# Design review: an antibody Fv against a molybdopterin synthase sulfur carrier subunit

The target was the molybdopterin synthase sulfur carrier subunit from an unclassified Chryseobacterium.

Target sequence: MKIKLNYYGKLTEITKKSSEKIDVEEMNVKSLKEKLGELYQSFRDITYQFAENNTMLEDKDVIQSEELDVFPPFSGG

Starting antibody Fv: VH: QVQLVQSGAEVKKPGSSVKVSCKASGYTFKKYFIHWVRQAPGQGLEWMGVILLKFKFIDYNQRFKGRVTITADESTSTAYMELSSLRSEDTAVYYCARALLRKDDKLYWGQGTLVTVSS VL: DIVMTQTPLSLSVTPGQPASISCRSSRSLLDSDGNNLLHWYLQKPGQSPQLLIYKASKLDIGVPDRFSGSGSGTDFTLKISRVEAEDVGVYYCSQVDPNSVTFGQGTKLEIK

Structure prediction before any mutation:
Amino acid sequence: MKIKLNYYGKLTEITKKSSEKIDVEEMNVKSLKEKLGELYQSFRDITYQFAENNTMLEDKDVIQSEELDVFPPFSGG
Amino acid sequence: QVQLVQSGAEVKKPGSSVKVSCKASGYTFKKYFIHWVRQAPGQGLEWMGVILLKFKFIDYNQRFKGRVTITADESTSTAYMELSSLRSEDTAVYYCARALLRKDDKLYWGQGTLVTVSS
Amino acid sequence: DIVMTQTPLSLSVTPGQPASISCRSSRSLLDSDGNNLLHWYLQKPGQSPQLLIYKASKLDIGVPDRFSGSGSGTDFTLKISRVEAEDVGVYYCSQVDPNSVTFGQGTKLEIK
Repeated sequence: MKIKLNYYGKLTEITKKSSEKIDVEEMNVKSLKEKLGELYQSFRDITYQFAENNTMLEDKDVIQSEELDVFPPFSGG
Repeated sequence: QVQLVQSGAEVKKPGSSVKVSCKASGYTFKKYFIHWVRQAPGQGLEWMGVILLKFKFIDYNQRFKGRVTITADESTSTAYMELSSLRSEDTAVYYCARALLRKDDKLYWGQGTLVTVSS
Repeated sequence: DIVMTQTPLSLSVTPGQPASISCRSSRSLLDSDGNNLLHWYLQKPGQSPQLLIYKASKLDIGVPDRFSGSGSGTDFTLKISRVEAEDVGVYYCSQVDPNSVTFGQGTKLEIK
């Protein structure tokens, strides 16, 4: 299964790209975070979040869409 | 009908700060990006930063980092842009503009707020 | 950092004649779904910018069909088939990447 990820803010400095398609074995947030941590070591050390159709996903959630937005930690104003 | 209504014109002295408000109506405020863009007299458009309240996302143009603070208040559906340590070259019309995530990233603009910085 | 370059920076057009404005980006604006994320805005005198064309070629609601957009990747064109007095203003192309916005310098259209 492929999921398109759209990276926002400083996450693009880690990935060196604004978007990519990732192969996952299971369509859930936990598995996707494990995959990203394998692809990018920095993702292991930061808190980032997935959004699906403008809804924030939690670690326990199942992914139902083929496209997600990935937001960096809240940086404050 | 979607509207972005900004606060009125301001005259400021160098070294002071200004806070421009942008009140949104006609849509679910927290689900949209609010961008801030300025335009000096006779010049083009310059992006300053963005907030998306639903995901607590804020980002700034590095040219303004350290001087610009963008905030929002969901209860009043109002976004704010504060620019500190004002200089004469900060004289501009300041716009807020909204966009949706990803593929619907077109901008819809407020009326603008003139900020004049003079001694 | 994306650079957006518009040409010409100024146009003076006889009413009823066509006009053409080019926008070049330093990087491809084609997304992975095949959309060109390039938009055109018109700022009429004394007004805020208003959307004309989105995704390179799609007219916003209420925009007359004498406006058209074309191009892909890095090179884009806005055309007006017959310029009218209400078309006066400054035209901007723009892009978002990934959520920062870059504008072209603007093209001022005047009526001669």

The site spanned strand residues, including K4, Y8, S19, K21, A51, E67, D69 and F71, loop residues such as G9, N54, M56, P72 and F74, and helical T12. It offered aromatic surface alongside both acidic and basic side chains. Numbering here runs sequentially along each chain and follows no antibody scheme. All structures and binding outcomes were computed, and none was measured.

## 1. Heavy-chain L100D

Heavy-chain L100, in CDR-H3, had no lasting contact with the target. The L100D variant was predicted to associate about as readily as the starting design, which remained the working design. The aspartate found no partner either, and a new backbone hydrogen bond from heavy-chain L101 to target Y8 brought no evident benefit.

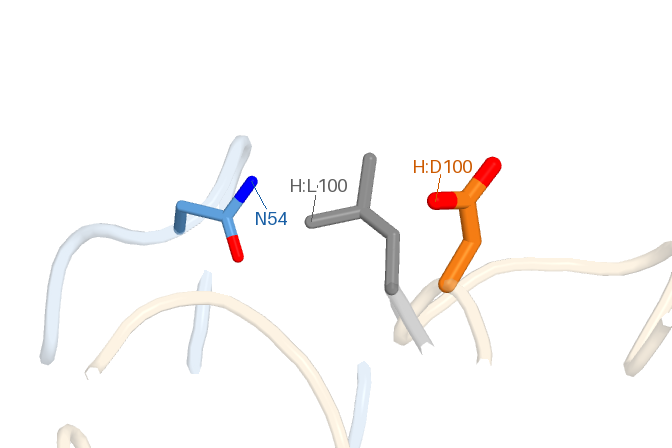
Heavy-chain L100D near target N54, with the old side chain in gray, the new one in orange and the target in blue. These views use one predicted model apiece and draw its polar contacts as dashes; the description keeps to bonds found in a majority of the models.

## 2. Heavy-chain F57E and D59T

In CDR-H2, F57 lay against target Y8, G9, F71 and P72, while D59 grazed G9. Relative to the working design, F57E with D59T was predicted to bind far worse. No reliable pose emerged. Putting a charge into an aromatic cluster was the likely problem, although the mutations were not separated.

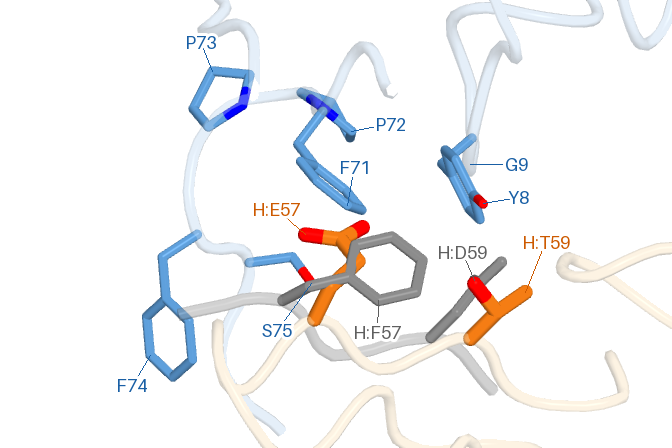
Heavy-chain F57E and D59T with target Y8, G9, F71, P72 and F74.

## 3. Heavy-chain F57L and R102S

This variant replaced the same ring with leucine and removed CDR-H3 R102, which touched target N6 and formed salt bridges with E67 and D69. It was expected to bind less strongly. Its placement was uncertain, so lost aromatic packing and lost charge pairing both remained possible causes.

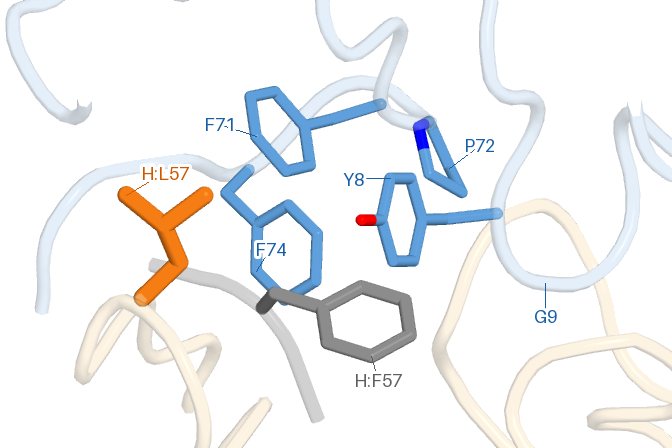
Heavy-chain F57L with target Y8, G9, F71, P72 and F74.

## 4. Heavy-chain K56N and light-chain P98G

Heavy-chain K56, in CDR-H2, brushed target F74, and light-chain P98, in CDR-L3, rested on target Y7, Y8 and T12. Computed binding was stronger, and this variant became the working design. Heavy-chain N56 settled against F74, while light-chain G98 only skimmed target Y7, Y8 and S18. Closer packing at F74 or a more flexible CDR-L3 could have supplied the gain.

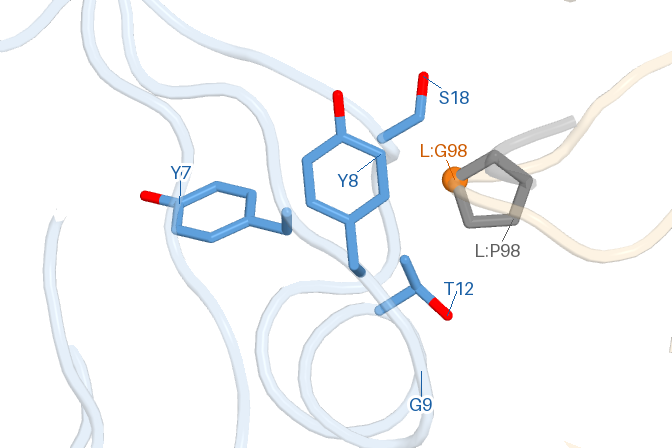
Light-chain P98G with target Y7, Y8, G9, T12 and S18.

## 5. Heavy-chain L101K and R102Y

In CDR-H3, L101 contacted target Y8, D69 and F71, and R102 paired with target E67 and D69. The variant was predicted to associate less readily than the working design. The lysine held no steady contact, while the tyrosine met target N54, D69 and F71 and hydrogen-bonded to D69. Those contacts apparently could not replace the leucine's packing and the arginine's salt bridges.

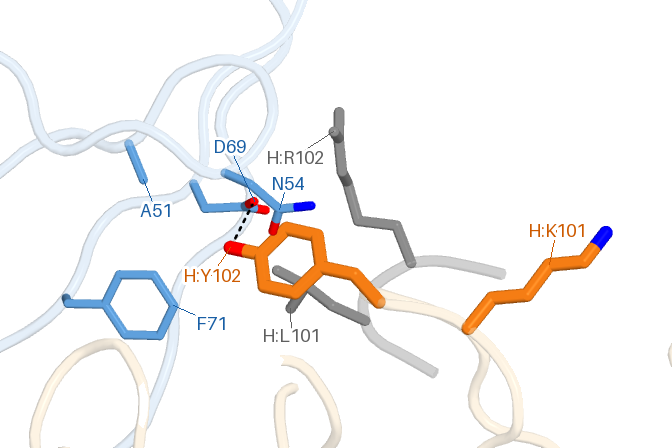
Heavy-chain L101K and R102Y with target A51, N54, D69 and F71, the old binder superimposed on the new pose.

## 6. Heavy-chain F55V and F57M

In CDR-H2, F55 covered target A51, N54, M56 and F71, and F57 covered target Y8, G9, F71 and P72. Relative to the working design, the variant bound far worse in the prediction. It had no dependable pose. Removing both rings probably stripped away much of the hydrophobic contact around F71.

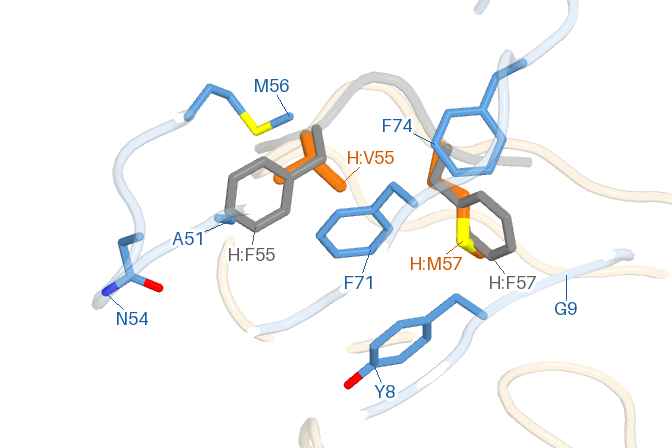
Heavy-chain F55V and F57M with target Y8, G9, A51, N54, M56 and F71.

## 7. Light-chain D31N

Light-chain D31, in CDR-L1, formed a salt bridge with target K4. The D31N variant was expected to bind about as strongly as the working design and was not kept. The asparagine scarcely reached K4. That bridge seemed dispensable, perhaps because light-chain D33 also paired with K4.

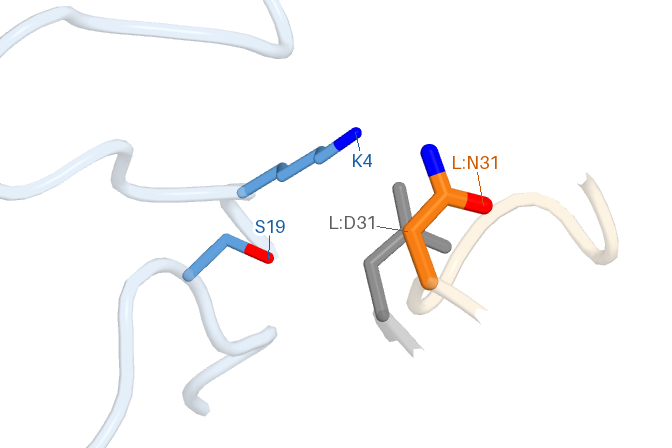
Light-chain D31N with target K4 and S19.

## 8. Heavy-chain F55M and light-chain S32Q

Heavy-chain F55 sat on target A51, N54, M56 and F71, while light-chain S32, in CDR-L1, lightly touched target K4, S19, E20 and K21. Against the working design, computed binding was weaker. Methionine kept the ring's partners, and glutamine leaned on E20 and hydrogen-bonded to the K21 backbone. The contacts did not explain the loss.

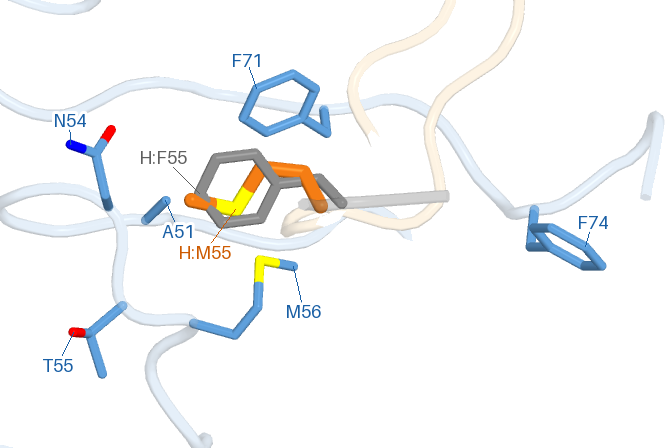
Heavy-chain F55M with target A51, N54, T55, M56 and F71.

## 9. Light-chain D33P and L37T

In CDR-L1, D33 formed salt bridges with target K4 and K21, whereas L37 had no stable target contact. The variant was predicted to associate less readily than the working design. Neither new residue engaged the target. Losing the charge pairs was a plausible cause, though either mutation might also have reshaped the loop.

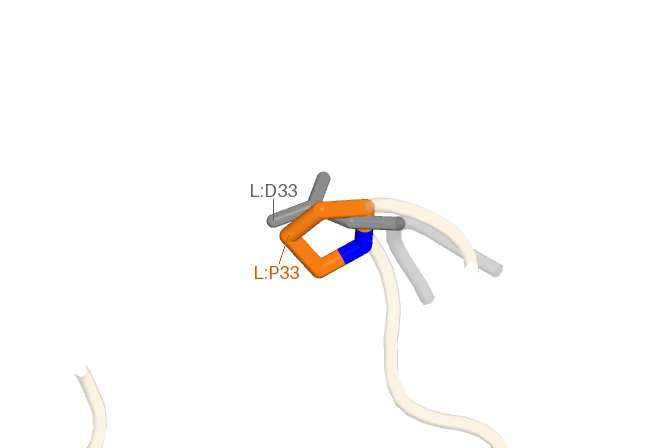
Light-chain D33P, with the old binder superimposed on the new pose and no target residue near enough to draw.

## 10. Heavy-chain D59T and light-chain S32R

Heavy-chain D59 made glancing contact with target G9, as light-chain S32 did with target K4, S19, E20 and K21. Relative to the working design, the pair was predicted to bind far worse. The complex could not be placed with confidence. Arginine may have been repelled by the lysines, but D59T, also present in variant 2, could have contributed.

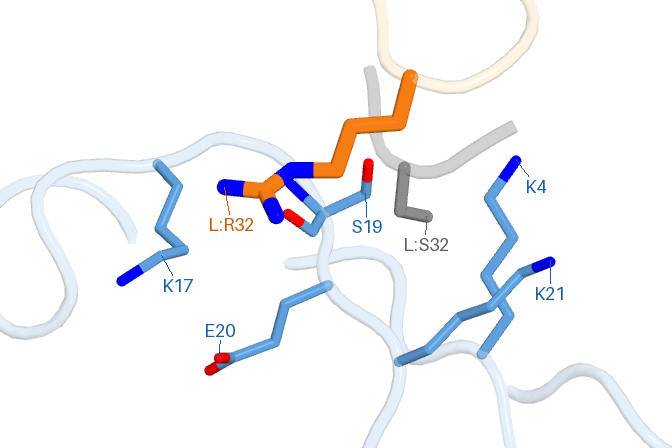
Light-chain S32R with target K4, K17, S19, E20 and K21.

## 11. Light-chain S32Y and G98M

Both old residues touched the target only lightly, S32 at K4 and S19 through K21, and G98 at Y7, Y8 and S18. The variant was expected to bind less strongly than the working design. Tyrosine lay against target K21, and methionine against target N6, Y7, Y8 and S18. Despite the added contact, bulk at either position may have kept the light-chain loops from seating well.

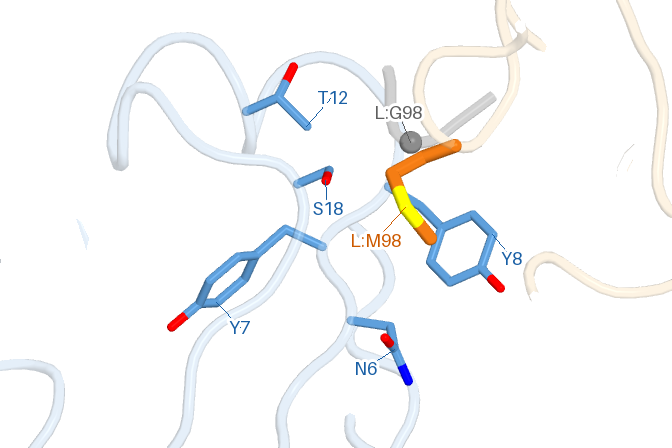
Light-chain G98M with target N6, Y7, Y8, T12 and S18.

## 12. Heavy-chain K54N and light-chain S32A

Heavy-chain K54, in CDR-H2, rested on target N54 and hydrogen-bonded to its backbone. Light-chain S32 grazed target K4 and S19 through K21. Computed binding was stronger, and both mutations entered the working design. The asparagine kept the hydrogen bond, while the alanine fitted against target K4, S19 and E20 and made a backbone hydrogen bond to S19. A closer approach by CDR-L1 was a reasonable explanation, but neither mutation was tested alone.

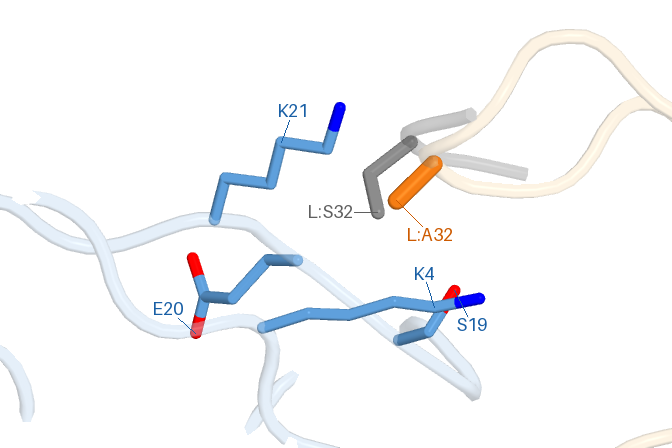
Light-chain S32A with target K4, S19, E20 and K21.

## 13. Light-chain N99T

Light-chain N99, in CDR-L3, contacted target Y8 and hydrogen-bonded to the G9 backbone. The N99T variant was predicted to associate about as readily as the working design, which stayed unchanged. Threonine kept the Y8 contact without the hydrogen bond, and heavy-chain F57 lost Y8. In possible compensation, heavy-chain Y60 reached target G77 and heavy-chain R102 gained a backbone hydrogen bond to Y8.

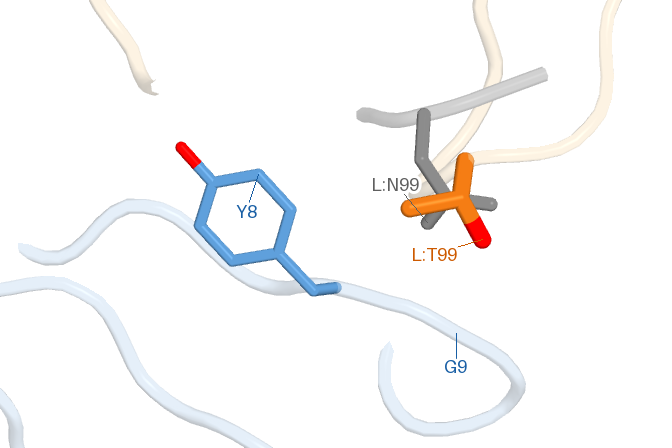
Light-chain N99T with target Y8 and G9.

## 14. Light-chain G98R

Light-chain G98 skimmed target Y7, Y8 and S18. Relative to the working design, G98R was predicted to bind worse. The arginine lay against target K17, a like charge, and heavy-chain R102 lost its contact with target N6. Together with variants 4 and 11, this suggested that the position suited a minimal, flexible residue.

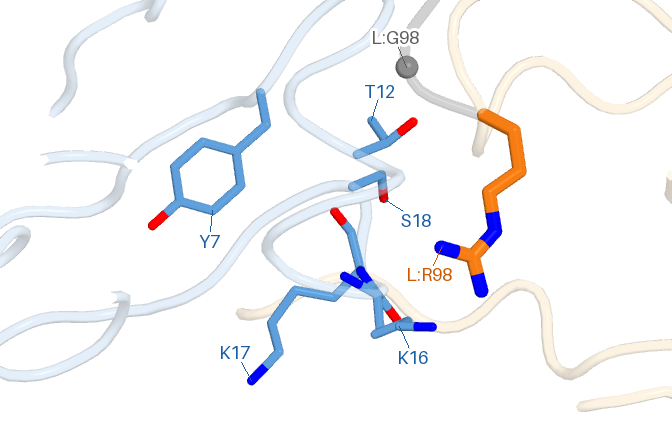
Light-chain G98R with target Y7, T12, K16, K17 and S18.

## 15. Heavy-chain F57I and light-chain D33R

Heavy-chain F57 nestled among target Y8, G9, F71 and P72, and light-chain D33 paired with target K4 and K21. The variant was expected to bind far less strongly than the working design. No trustworthy pose resulted. A branched side chain replacing a flat ring and a positive charge facing lysines were both plausible liabilities.

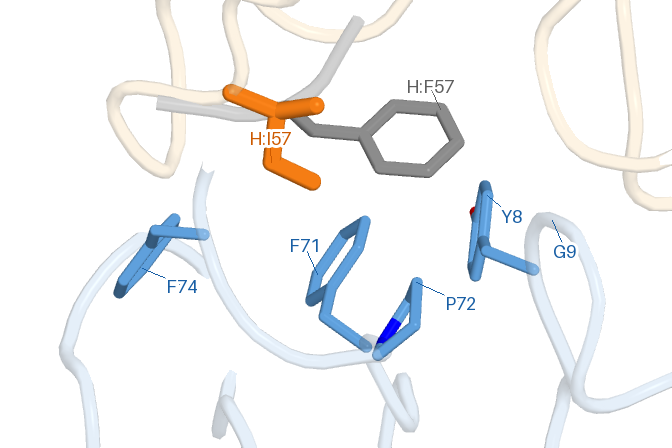
Heavy-chain F57I with target Y8, G9, F71, P72 and F74.

## 16. Light-chain D31F

Here phenylalanine replaced the aspartate that bridged to target K4. Against the working design, computed binding was far weaker. The ring lay on target S18 and S19, light-chain A32 lost its packing and hydrogen bond with S19, and heavy-chain F57 lost target Y8, though heavy-chain R102 gained a backbone hydrogen bond there. Since D31N was tolerated, the ring's bulk probably mattered more than the missing charge.

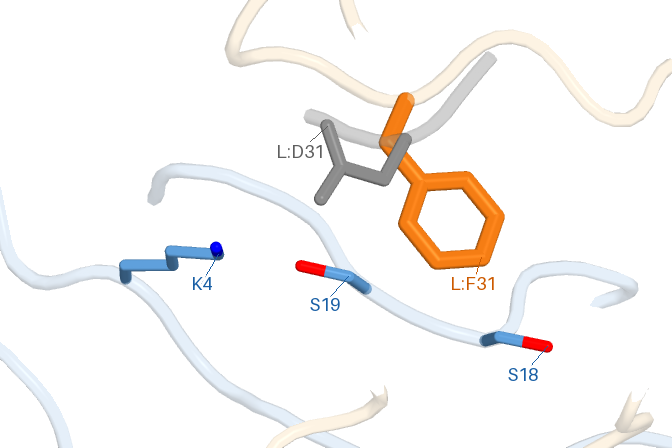
Light-chain D31F with target K4, S18 and S19.

## 17. Light-chain N99A

Light-chain N99 still touched target Y8 and hydrogen-bonded to the G9 backbone. The N99A variant was predicted to associate more readily and became the working design. Alanine only brushed Y8, but light-chain G98 formed a backbone-to-backbone hydrogen bond with G9, and light-chain D97 reached target T12. The smaller side chain seemingly let CDR-L3 settle in a way that threonine had not.

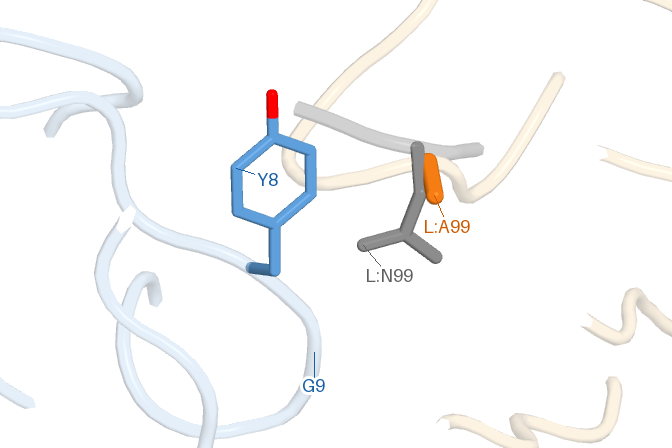
Light-chain N99A with target Y8 and G9.

## 18. Heavy-chain F55I

Heavy-chain F55 spanned target A51, N54, T55, M56 and F71. Relative to the working design, F55I was predicted to bind worse. Isoleucine no longer reached A51 or T55. Heavy-chain L52 also lost target F71 and heavy-chain L101 lost target D69, although light-chain A99 gained packing against target Y8. The broad ring probably filled this surface better than an aliphatic side chain could.

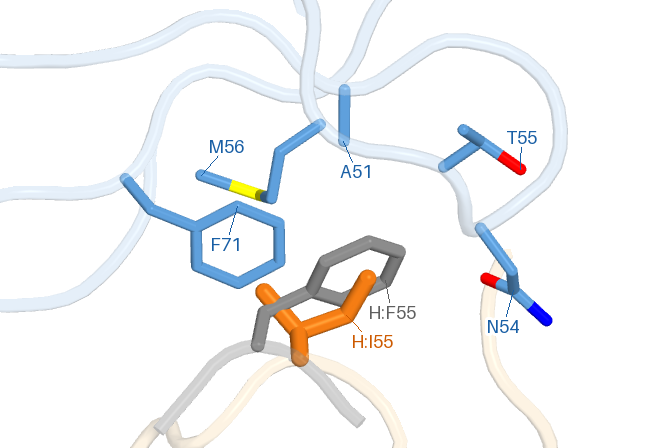
Heavy-chain F55I with target A51, N54, T55, M56 and F71.

## The resulting design

Variant 17 was the best overall, carrying heavy-chain K54N and K56N and light-chain S32A, P98G and N99A. It was predicted to bind far better than the starting design, with a confidently modelled interface.

Final sequence: VH: QVQLVQSGAEVKKPGSSVKVSCKASGYTFKKYFIHWVRQAPGQGLEWMGVILLNFNFIDYNQRFKGRVTITADESTSTAYMELSSLRSEDTAVYYCARALLRKDDKLYWGQGTLVTVSS VL: DIVMTQTPLSLSVTPGQPASISCRSSRSLLDADGNNLLHWYLQKPGQSPQLLIYKASKLDIGVPDRFSGSGSGTDFTLKISRVEAEDVGVYYCSQVDGASVTFGQGTKLEIK

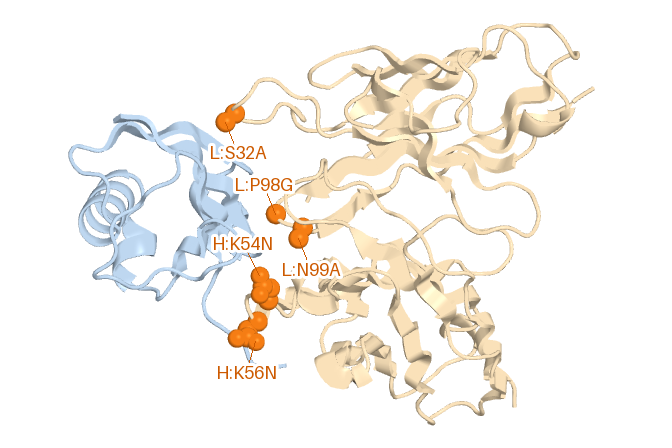
The whole final complex, with the target in pale blue, the binder in pale orange and the side chains that differ from the start as orange spheres.

## What this target wants from a binder

The predictions favored phenylalanines at heavy-chain 55 and 57, covering the surface around target F71 and Y8 alongside heavy-chain F33, L52 and L101. Every variant lacking either ring fared worse, although only position 55 was changed alone. They also favored complementary charges, with heavy-chain R102 facing target E67 and D69, and light-chain D33 facing target K4 and K21. That evidence came from paired mutations, as did the support for asparagines at heavy-chain 54 and 56.

In the light chain, the predictions favored small residues: alanine at 32 and 99 and glycine at 98, which appeared to permit backbone hydrogen bonds with target S19 and G9. Light-chain 31 accepted aspartate or asparagine, and heavy-chain 100 leucine or aspartate. The predictions argued against bulk at light-chain 31, 98 and probably 32, against positive charge near the target's lysines, and against giving up the CDR-H2 rings.